# Tuning a nanobody against signal peptidase I

The starting design is a nanobody that rests all three of its binding loops (CDRs) on a loop-rich surface of signal peptidase I from the FCB group of bacteria. Every structure and every effect on binding described here comes from computation rather than experiment.

Target sequence: MPGGGAATTLGRYKTIGWIVLIALATRLFVLQTYRMPSASMEDSILVGDYLLAFTLSYGPFIPATNIRLPGFGSPKSGDAVVVRFPHDTEREILKRCMAGPGQTVEIRNKILYLDGKRTVDPKKSKYIDPRVLPKESPDGVRDNYGPVTIPPGHYFVIGDNRDNSDDSRFWGFVQEHDIVAKPSLVYFSWEPDPESPVYEGPGSMPAILAYNVAHFFQLVRWDRIGTVIE

Starting nanobody: QVQLQESGGGLVQPGGSLRLSCAASGSISSYSQVGWYRQAPGKQREPVAISRPYLPELYAEPVKGRFTISRDNAQNKVYLQMNSLKPEDTAVYYCWLRNALSRETSWGQGTQVTVSS

Folding the sequences together gives this model.
Amino acid sequence: MPGGGAATTLGRYKTIGWIVLIALATRLFVLQTYRMPSASMEDSILVGDYLLAFTLSYGPFIPATNIRLPGFGSPKSGDAVVVRFPHDTEREILKRCMAGPGQTVEIRNKILYLDGKRTVDPKKSKYIDPRVLPKESPDGVRDNYGPVTIPPGHYFVIGDNRDNSDDSRFWGFVQEHDIVAKPSLVYFSWEPDPESPVYEGPGSMPAILAYNVAHFFQLVRWDRIGTVIE
Amino acid sequence: QVQLQESGGGLVQPGGSLRLSCAASGSISSYSQVGWYRQAPGKQREPVAISRPYLPELYAEPVKGRFTISRDNAQNKVYLQMNSLKPEDTAVYYCWLRNALSRETSWGQGTQVTVSS
């Protein structure tokens, strides 16, 4: 029955083709992945967390263009956000949006005020430096900022690890166009291990692989998988 | 890494004016801090003027009202207008840039400003 076998095989190739197309469309228009490389969002999001972030929340871009399709809305106070900086390296960073257009942002001795009202810090945010930096120093904006009214179409983003984050306090507001996704879920997490073999060229790869295979269950942070990002 | 080159220094009489210019080898992001430091002979390098995104310019107390920092991101230049110069302003002036995302700082080689009668 050669014709039946050929038709069944073609049907499987069509099914595989549709799966690939749907996966590609999802990656282009619905969500992206993001690996957390820094401690700036601790303890909400840890170094080595791998995140699903929804581009559909704010609207995906048509590939290779600056044309933005509609999303479900604009960034809101309290949203974790993925920000893309197109000028330098197309670097993506992850911070928490705490204020939007028309609001007046002020930080007094590490306490964030919006329109004169003290804000509630994110649940797992932290302050790791007991010092309050001098207001007159270039880095004093870490602990004392503003008051400044946020321009139209701009947002104030700040790390949950308040004393270890390079954010809007230092480089100003983020345009809505540059806020590309809303992270929602940790789907994988890998603990950084200082005892891991250091890459020193292709000859070191077998040792790195052997170490990672041997320590896979110890390095995976199983309790992080499925964490919802608030 | 952005490289910075100062120009516009020189010898000037007290009460005179100079305009320092700093050219960057690459794009100056609107997110970056830029500014000027100075170092007088036998003294530590000190900030003179800092331009910060969305905040008022920060000036050292001795230069407030006399010096004005400005930036031209389109031409990748930073300027320092120095008016009513005093002999105390004699120093090597350094252009300074802190990259927002990398937190790397870049310094120019410096330009000598001498205020002498």
């Amino acid at each position: 029955m050669p014709g039946g076998g050929a038709a069944t095989t073609l049907g499987r190739y069509k099914t595989i083709g549709w799966i690939v197309l749907i996966a590609l469309a999802t990656r282009l228009f619905v969500l992206q992945t993001y690996r957390m490389p820094s401690a700036s969002m601790e303890d909400s999001i840890l170094v080595g967390d791998y995140l699903l972030a929804f581009t559909l929340s704010y609207g995906p871009f048509i590939p290779a263009t600056n044309i933005r399709l509609p999303g479900f809305g604009s960034p809101k106070s309290g949203d974790a956000v993925v920000v893309r900086f197109p000028h330098d390296t197309e670097r993506e960073i992850l911070k928490r949006c705490m204020a939007g257009p028309g609001q007046t942002v002020e930080i007094r001795n590490k306490i964030l005020y919006l329109d004169g009202k003290r804000t509630v810090d994110p649940k797992k945010s932290k302050y790791i430096d007991p010092r309050v930096l001098p207001k007159e120093s270039p880095d004093g904006v870490r602990d004392n900022y503003g008051p400044v009214t946020i321009p139209p179409g701009h947002y104030f983003v700040i790390g949950d690890n308040r004393d270890n984050s390079d954010d809007s306090r230092f480089w100003g507001f983020v345009q809505e166009h540059d806020i590309v996704a809303k992270p929602s879920l940790v789907y994988f997490s890998w603990e950084p291990d200082p005892e891991s073999p250091v890459y020193e060229g292709p000859g070191s790869m077998p040792a790195i692989l052997a170490y990672n295979v041997a320590h896979f269950f110890q390095l995976v942070r199983w309790d992080r998988i499925g964490t919802v990002i608030e | 890494q952005v490289q910075l080159q100062e120009s516009g220094g020189g010898l000037v009489q007290p009460g005179g004016s100079l305009r320092l210019s700093c050219a960057a080898s690459g794009s100056i992001s609107s997110y970056s801090q830029v500014g000027w430091y100075r170092q007088a002979p036998g003294k530590q390098r000190e900030p003179v003027a800092i331009s910060r995104p969305y905040l008022p310019e920060l000036y050292a107390e001795p230069v407030k009202g006399r010096f004005t920092i400005s930036r031209d991101n389109a031409q990748n230049k930073v300027y320092l207008q120095m008016n009513s110069l005093k002999p105390e302003d004699t120093a090597v002036y350094y252009c300074w840039l802190r990259n927002a995302l990398s937190r790397e700082t870049s310094w120019g080689q410096g330009t000598q400003v001498t205020v002498s009668s």

Residues are numbered sequentially along each chain, not by an antibody scheme. The binder's Y31, P53 and A100 gather around target W171, while its R98 and R103 form salt bridges with target D139 and D166, respectively. Each mutant is built on the current lead, the best design so far, and compared with it.

## 1. P53L

P53, in CDR2, rests against target W171. When you put P53L into the binder, predicted affinity falls sharply, and the starting design remains the lead. The mutant cannot be placed reliably on the target, so its contacts are unknown. Leucine may be too bulky here, or the loop may need proline's rigidity.

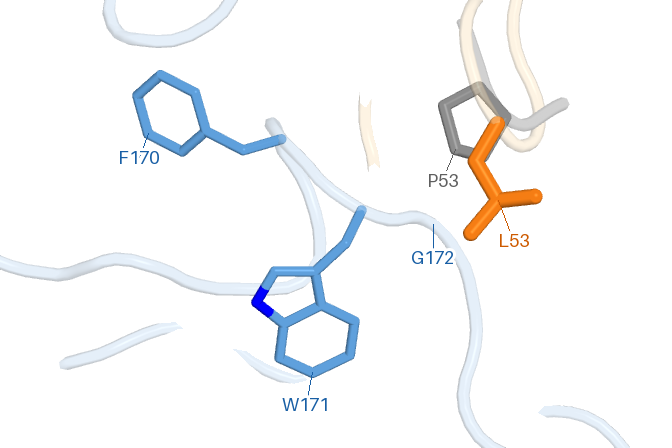
P53L laid onto the earlier pose near target F170, W171 and G172, with the old side chain gray, the new one orange and target residues blue. These views use one predicted model apiece and draw its polar contacts as dashes; the text counts only contacts that most of the models share.

## 2. Y54R and L101D

Y54, in CDR2, lies against target P151, G172 and F173. L101, in CDR3, contacts target F85 and R91, and its backbone hydrogen-bonds to the latter. In silico, the double mutant's affinity is on par with the current lead's, and neither mutation is kept.

The binder shifts, and R54 only grazes the target. D101 forms a salt bridge with target K95 and hydrogen bonds with S38 and S40, while binder Y31 and L55 lose their packing. The new polar bonds probably offset the lost nonpolar contacts.

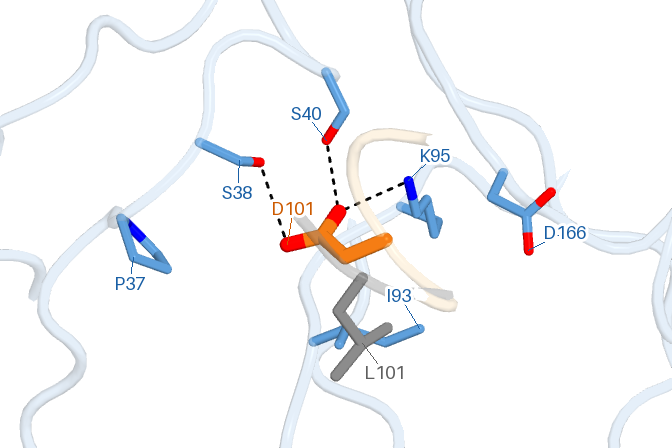
L101D, with the old binder laid onto the new pose, near target S38, S40, I93, K95 and D166.

## 3. Y31F

Y31, in CDR1, touches target F85 and W171. With Y31F in place, the target is predicted to be engaged better than by the current lead, so the mutation is carried forward.

F31 keeps both aromatic partners and adds target H87. Elsewhere, binder W96 reaches target P138, and binder L101 loses its backbone hydrogen bond. Removing the hydroxyl plausibly suits this largely nonpolar patch.

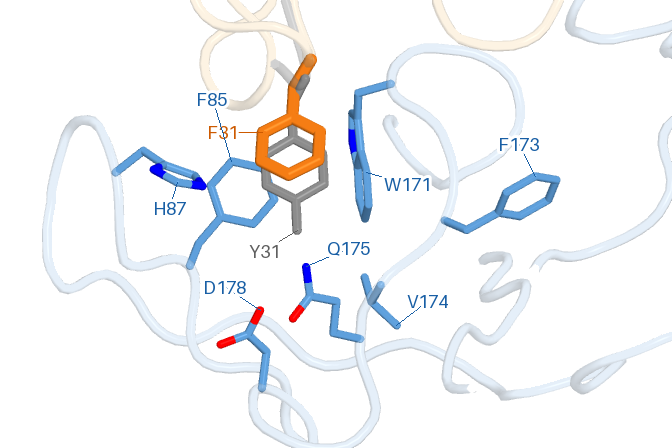
Y31F beside target F85, H87 and W171.

## 4. P53E

This mutation puts a charged side chain in place of the CDR2 proline that meets target W171. If P53E is applied to the binder, binding is expected to drop steeply, so proline stays. No dependable pose emerges. Burying a carboxylate beside tryptophan is probably costly, and the loop also loses proline's restraint.

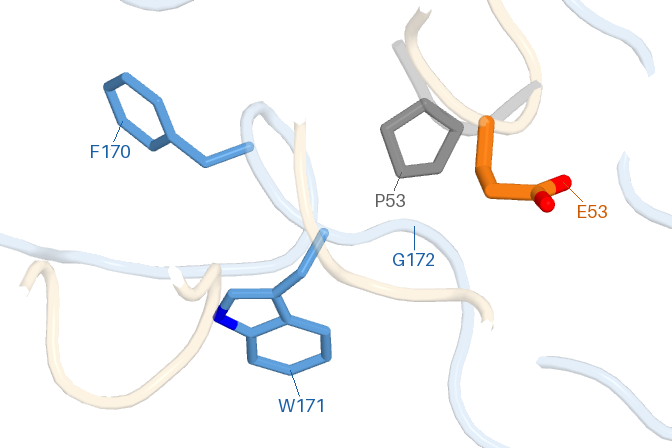
P53E laid onto the earlier pose near target F170, W171 and G172.

## 5. L101G

In the current lead, L101 of CDR3 leans on target F85, R91 and I93. When you put L101G into the binder, predicted affinity rises, and this mutant becomes the lead.

The G101 backbone hydrogen-bonds to target R91 and D166. Binder A100 gains target H87, and binder S32 replaces F31 against target W171. Glycine's flexibility may let the main chain settle into bonds worth more than leucine's packing.

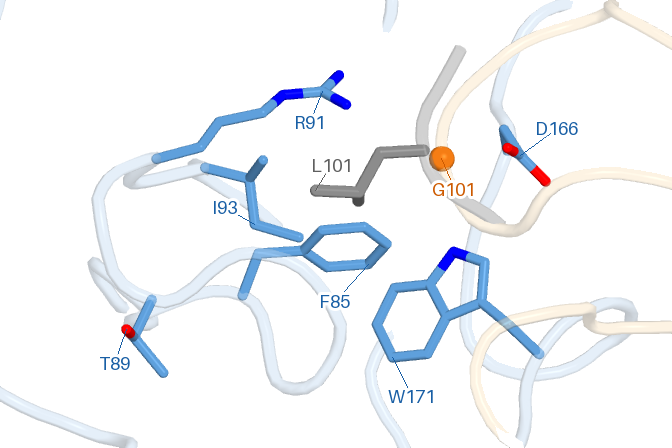
L101G among target F85, R91, I93 and D166.

## 6. L58Q and S102K

L58, in CDR2, contacts target E136, and the backbone of S102, in CDR3, hydrogen-bonds to target D166. In silico, this mutant's affinity improves over the current lead's, and both mutations are kept.

Their own contacts do not explain the gain: Q58 has no lasting partner, and K102 only brushes target D166. Elsewhere, binder F31 picks up target P86 and W171, and the binder's framework residue Y37 bonds to the backbone of target E136, although other contacts lapse. The benefit may be indirect, and neither mutation can be credited alone.

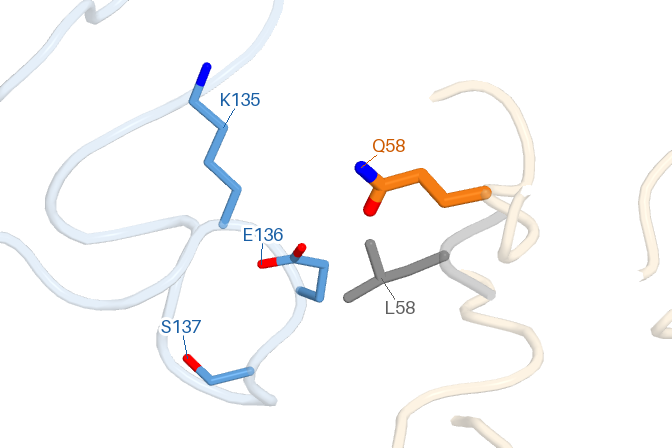
L58Q near target K135, E136 and S137.

## 7. Q33P and A100P

Q33, in CDR1, hydrogen-bonds to the backbone of target F170. A100, in CDR3, nestles among target F85, H87 and W171. With both prolines in place, the modelled binder engages the target less well than the current lead, and the pair is dropped.

P33 cannot donate a hydrogen bond and hardly reaches target F170, while P100 retains only target H87. Either loss could contribute, and this mutant alone cannot separate them.

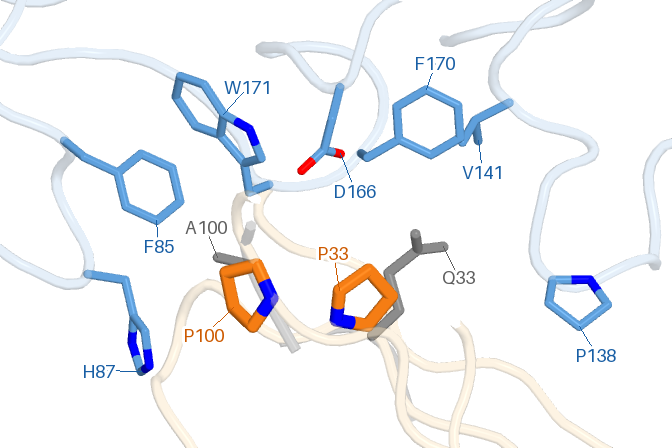
Q33P and A100P with target F85, H87, F170 and W171.

## 8. R52S

R52, in CDR2, hydrogen-bonds to the backbone of target K135, S137 and P138 and lies against V141. If R52S is applied to the binder, binding is predicted to go down, so arginine stays.

S52 makes only glancing contact with target V141, and binder Y37 loses its bond to target E136. Serine is probably too short to reach the carbonyls that arginine holds.

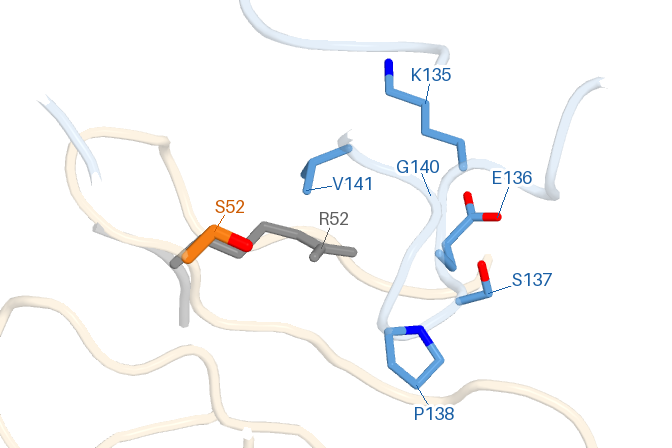
R52S facing target K135, S137, P138 and V141.

## 9. R52L and W96M

Binder R52 grips the backbone of the target's K135 to P138 loop, and W96, in CDR3, rests on target P138. When you put R52L and W96M into the binder, predicted affinity falls a long way, and the lead is unchanged.

L52 keeps the contact with target V141 but offers no side-chain hydrogen bonds, and M96 scarcely meets target P138. Together with R52S, this suggests that arginine's polar tip matters, although losing tryptophan may add to the cost.

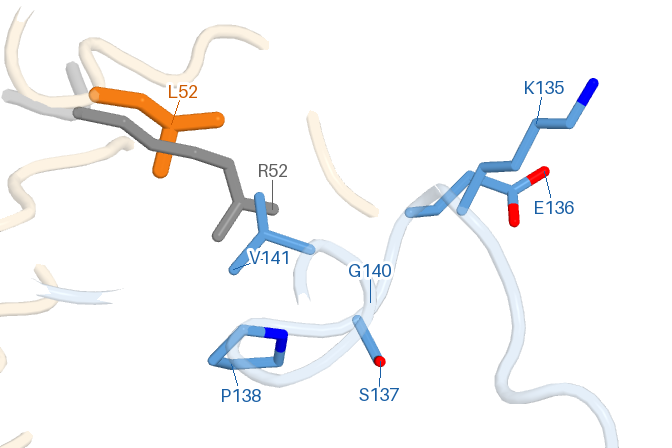
R52L facing target K135, S137, P138 and V141.

## 10. Q58S

Q58, in CDR2, has no persistent contact with the target. In silico, the Q58S mutant's affinity is about level with the current lead's, and glutamine is retained. Serine finds no partner either, which probably explains the tolerance. The bond from binder Y37 to target E136 disappears without evident cost.

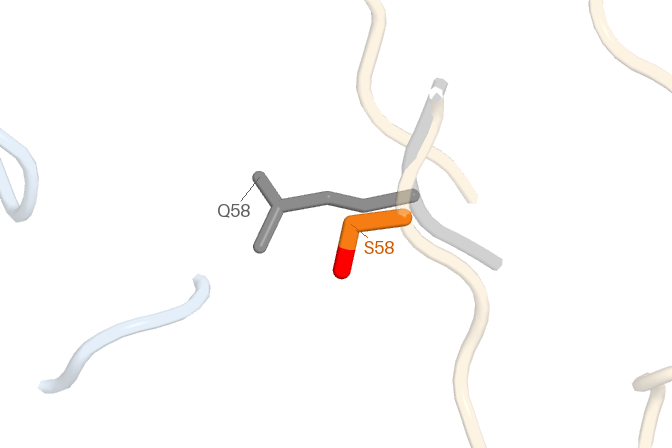
Q58S, with no target residue close enough to be drawn.

## 11. A100P

A100, which touches target F85, H87 and W171 from CDR3, is now mutated alone. With A100P in place, the target is predicted to be engaged about as well as by the current lead, which keeps its alanine.

P100 preserves the same contacts, so its compact ring appears to fit. This points to Q33P, alone or in combination, as the source of the decline in mutant 7.

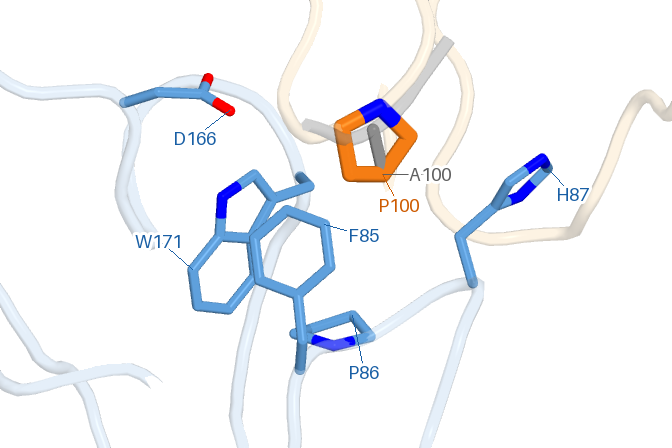
A100P among target F85, H87 and W171.

## 12. Q33L

Q33 ties CDR1 to the backbone of target F170 through a hydrogen bond. If Q33L is applied to the binder, computed binding goes down sharply, and the mutation is discarded.

L33 touches target F170 but cannot hydrogen-bond to it, and binder R52 loses its bonds to target K135, S137 and P138. Q33 may therefore both anchor the binder and help position R52, a role neither leucine nor proline seems able to fill.

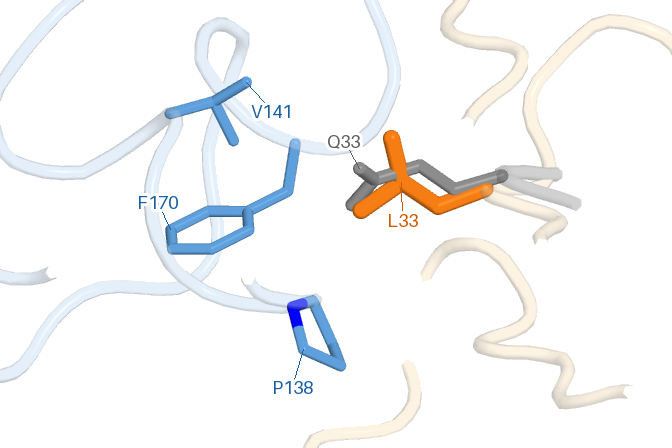
Q33L near target P138, V141 and F170.

## 13. L55F

L55, in CDR2, sits against target Y145 and V148. When you put L55F into the binder, predicted affinity falls, so leucine remains. F55 still meets target Y145 but trades V148 for G146. The flat ring probably fits this surface less closely than branched leucine.

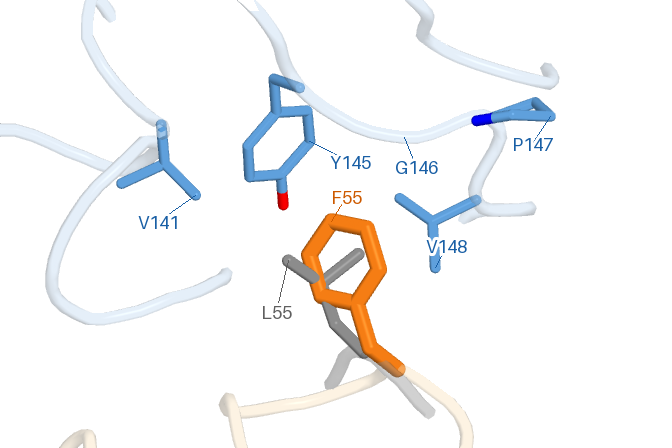
L55F beside target Y145, G146 and V148.

## 14. P53A

Here a small side chain replaces the CDR2 proline lying on target W171. In silico, the P53A mutant's affinity declines relative to the current lead's, and proline is kept.

A53 only skims target W171 and G172. The penalty is milder than with leucine or glutamate, suggesting a tight site that alanine underfills and larger residues disrupt. Proline's rigidity may also help shape the loop.

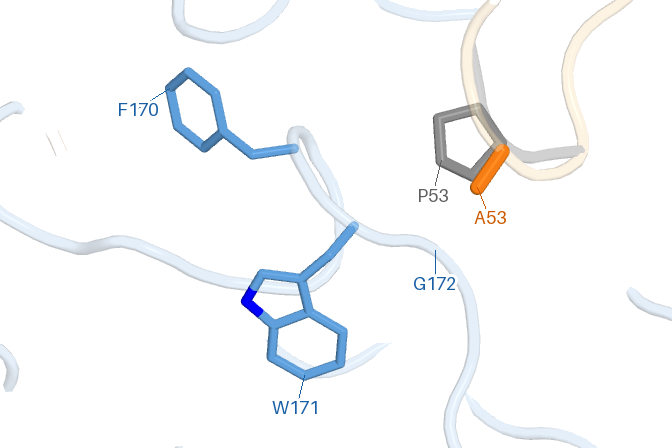
P53A near target F170, W171 and G172.

## The final design and what the target wants

The best design is mutant 6, which carries Y31F, L58Q, L101G and S102K. Its interface is modelled with confidence, and it is predicted to bind far better than the starting nanobody.

Final sequence: QVQLQESGGGLVQPGGSLRLSCAASGSISSFSQVGWYRQAPGKQREPVAISRPYLPEQYAEPVKGRFTISRDNAQNKVYLQMNSLKPEDTAVYYCWLRNAGKRETSWGQGTQVTVSS

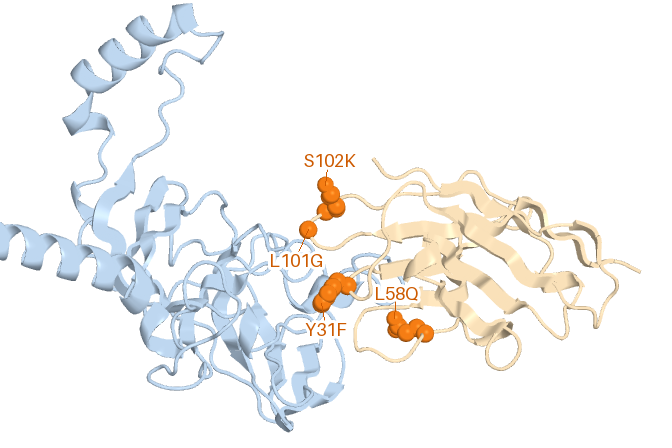
The whole final complex, with the target pale blue, the binder pale orange and the side chains that differ from the start as orange spheres.

The predictions favor close nonpolar packing around target W171, supplied by the binder's phenylalanine at 31, proline at 53 and a compact alanine or proline at 100. Nearby, binder Y54 covers target P151 and F173, and leucine is preferred to phenylalanine at binder position 55, against target Y145 and V148.

They also favor hydrogen-bond donors that reach the target's backbone: binder Q33 for target F170, and binder R52 for the target's K135 to P138 loop. In CDR3, R98 pairs with the target's acidic D139 and D166, and glycine at 101 offers its main chain to target D166.

Binder position 58 accepts glutamine or serine about equally. The changes to avoid are replacing P53, putting a bulky ring at 55, and removing the long hydrogen-bonding side chains at 33 and 52.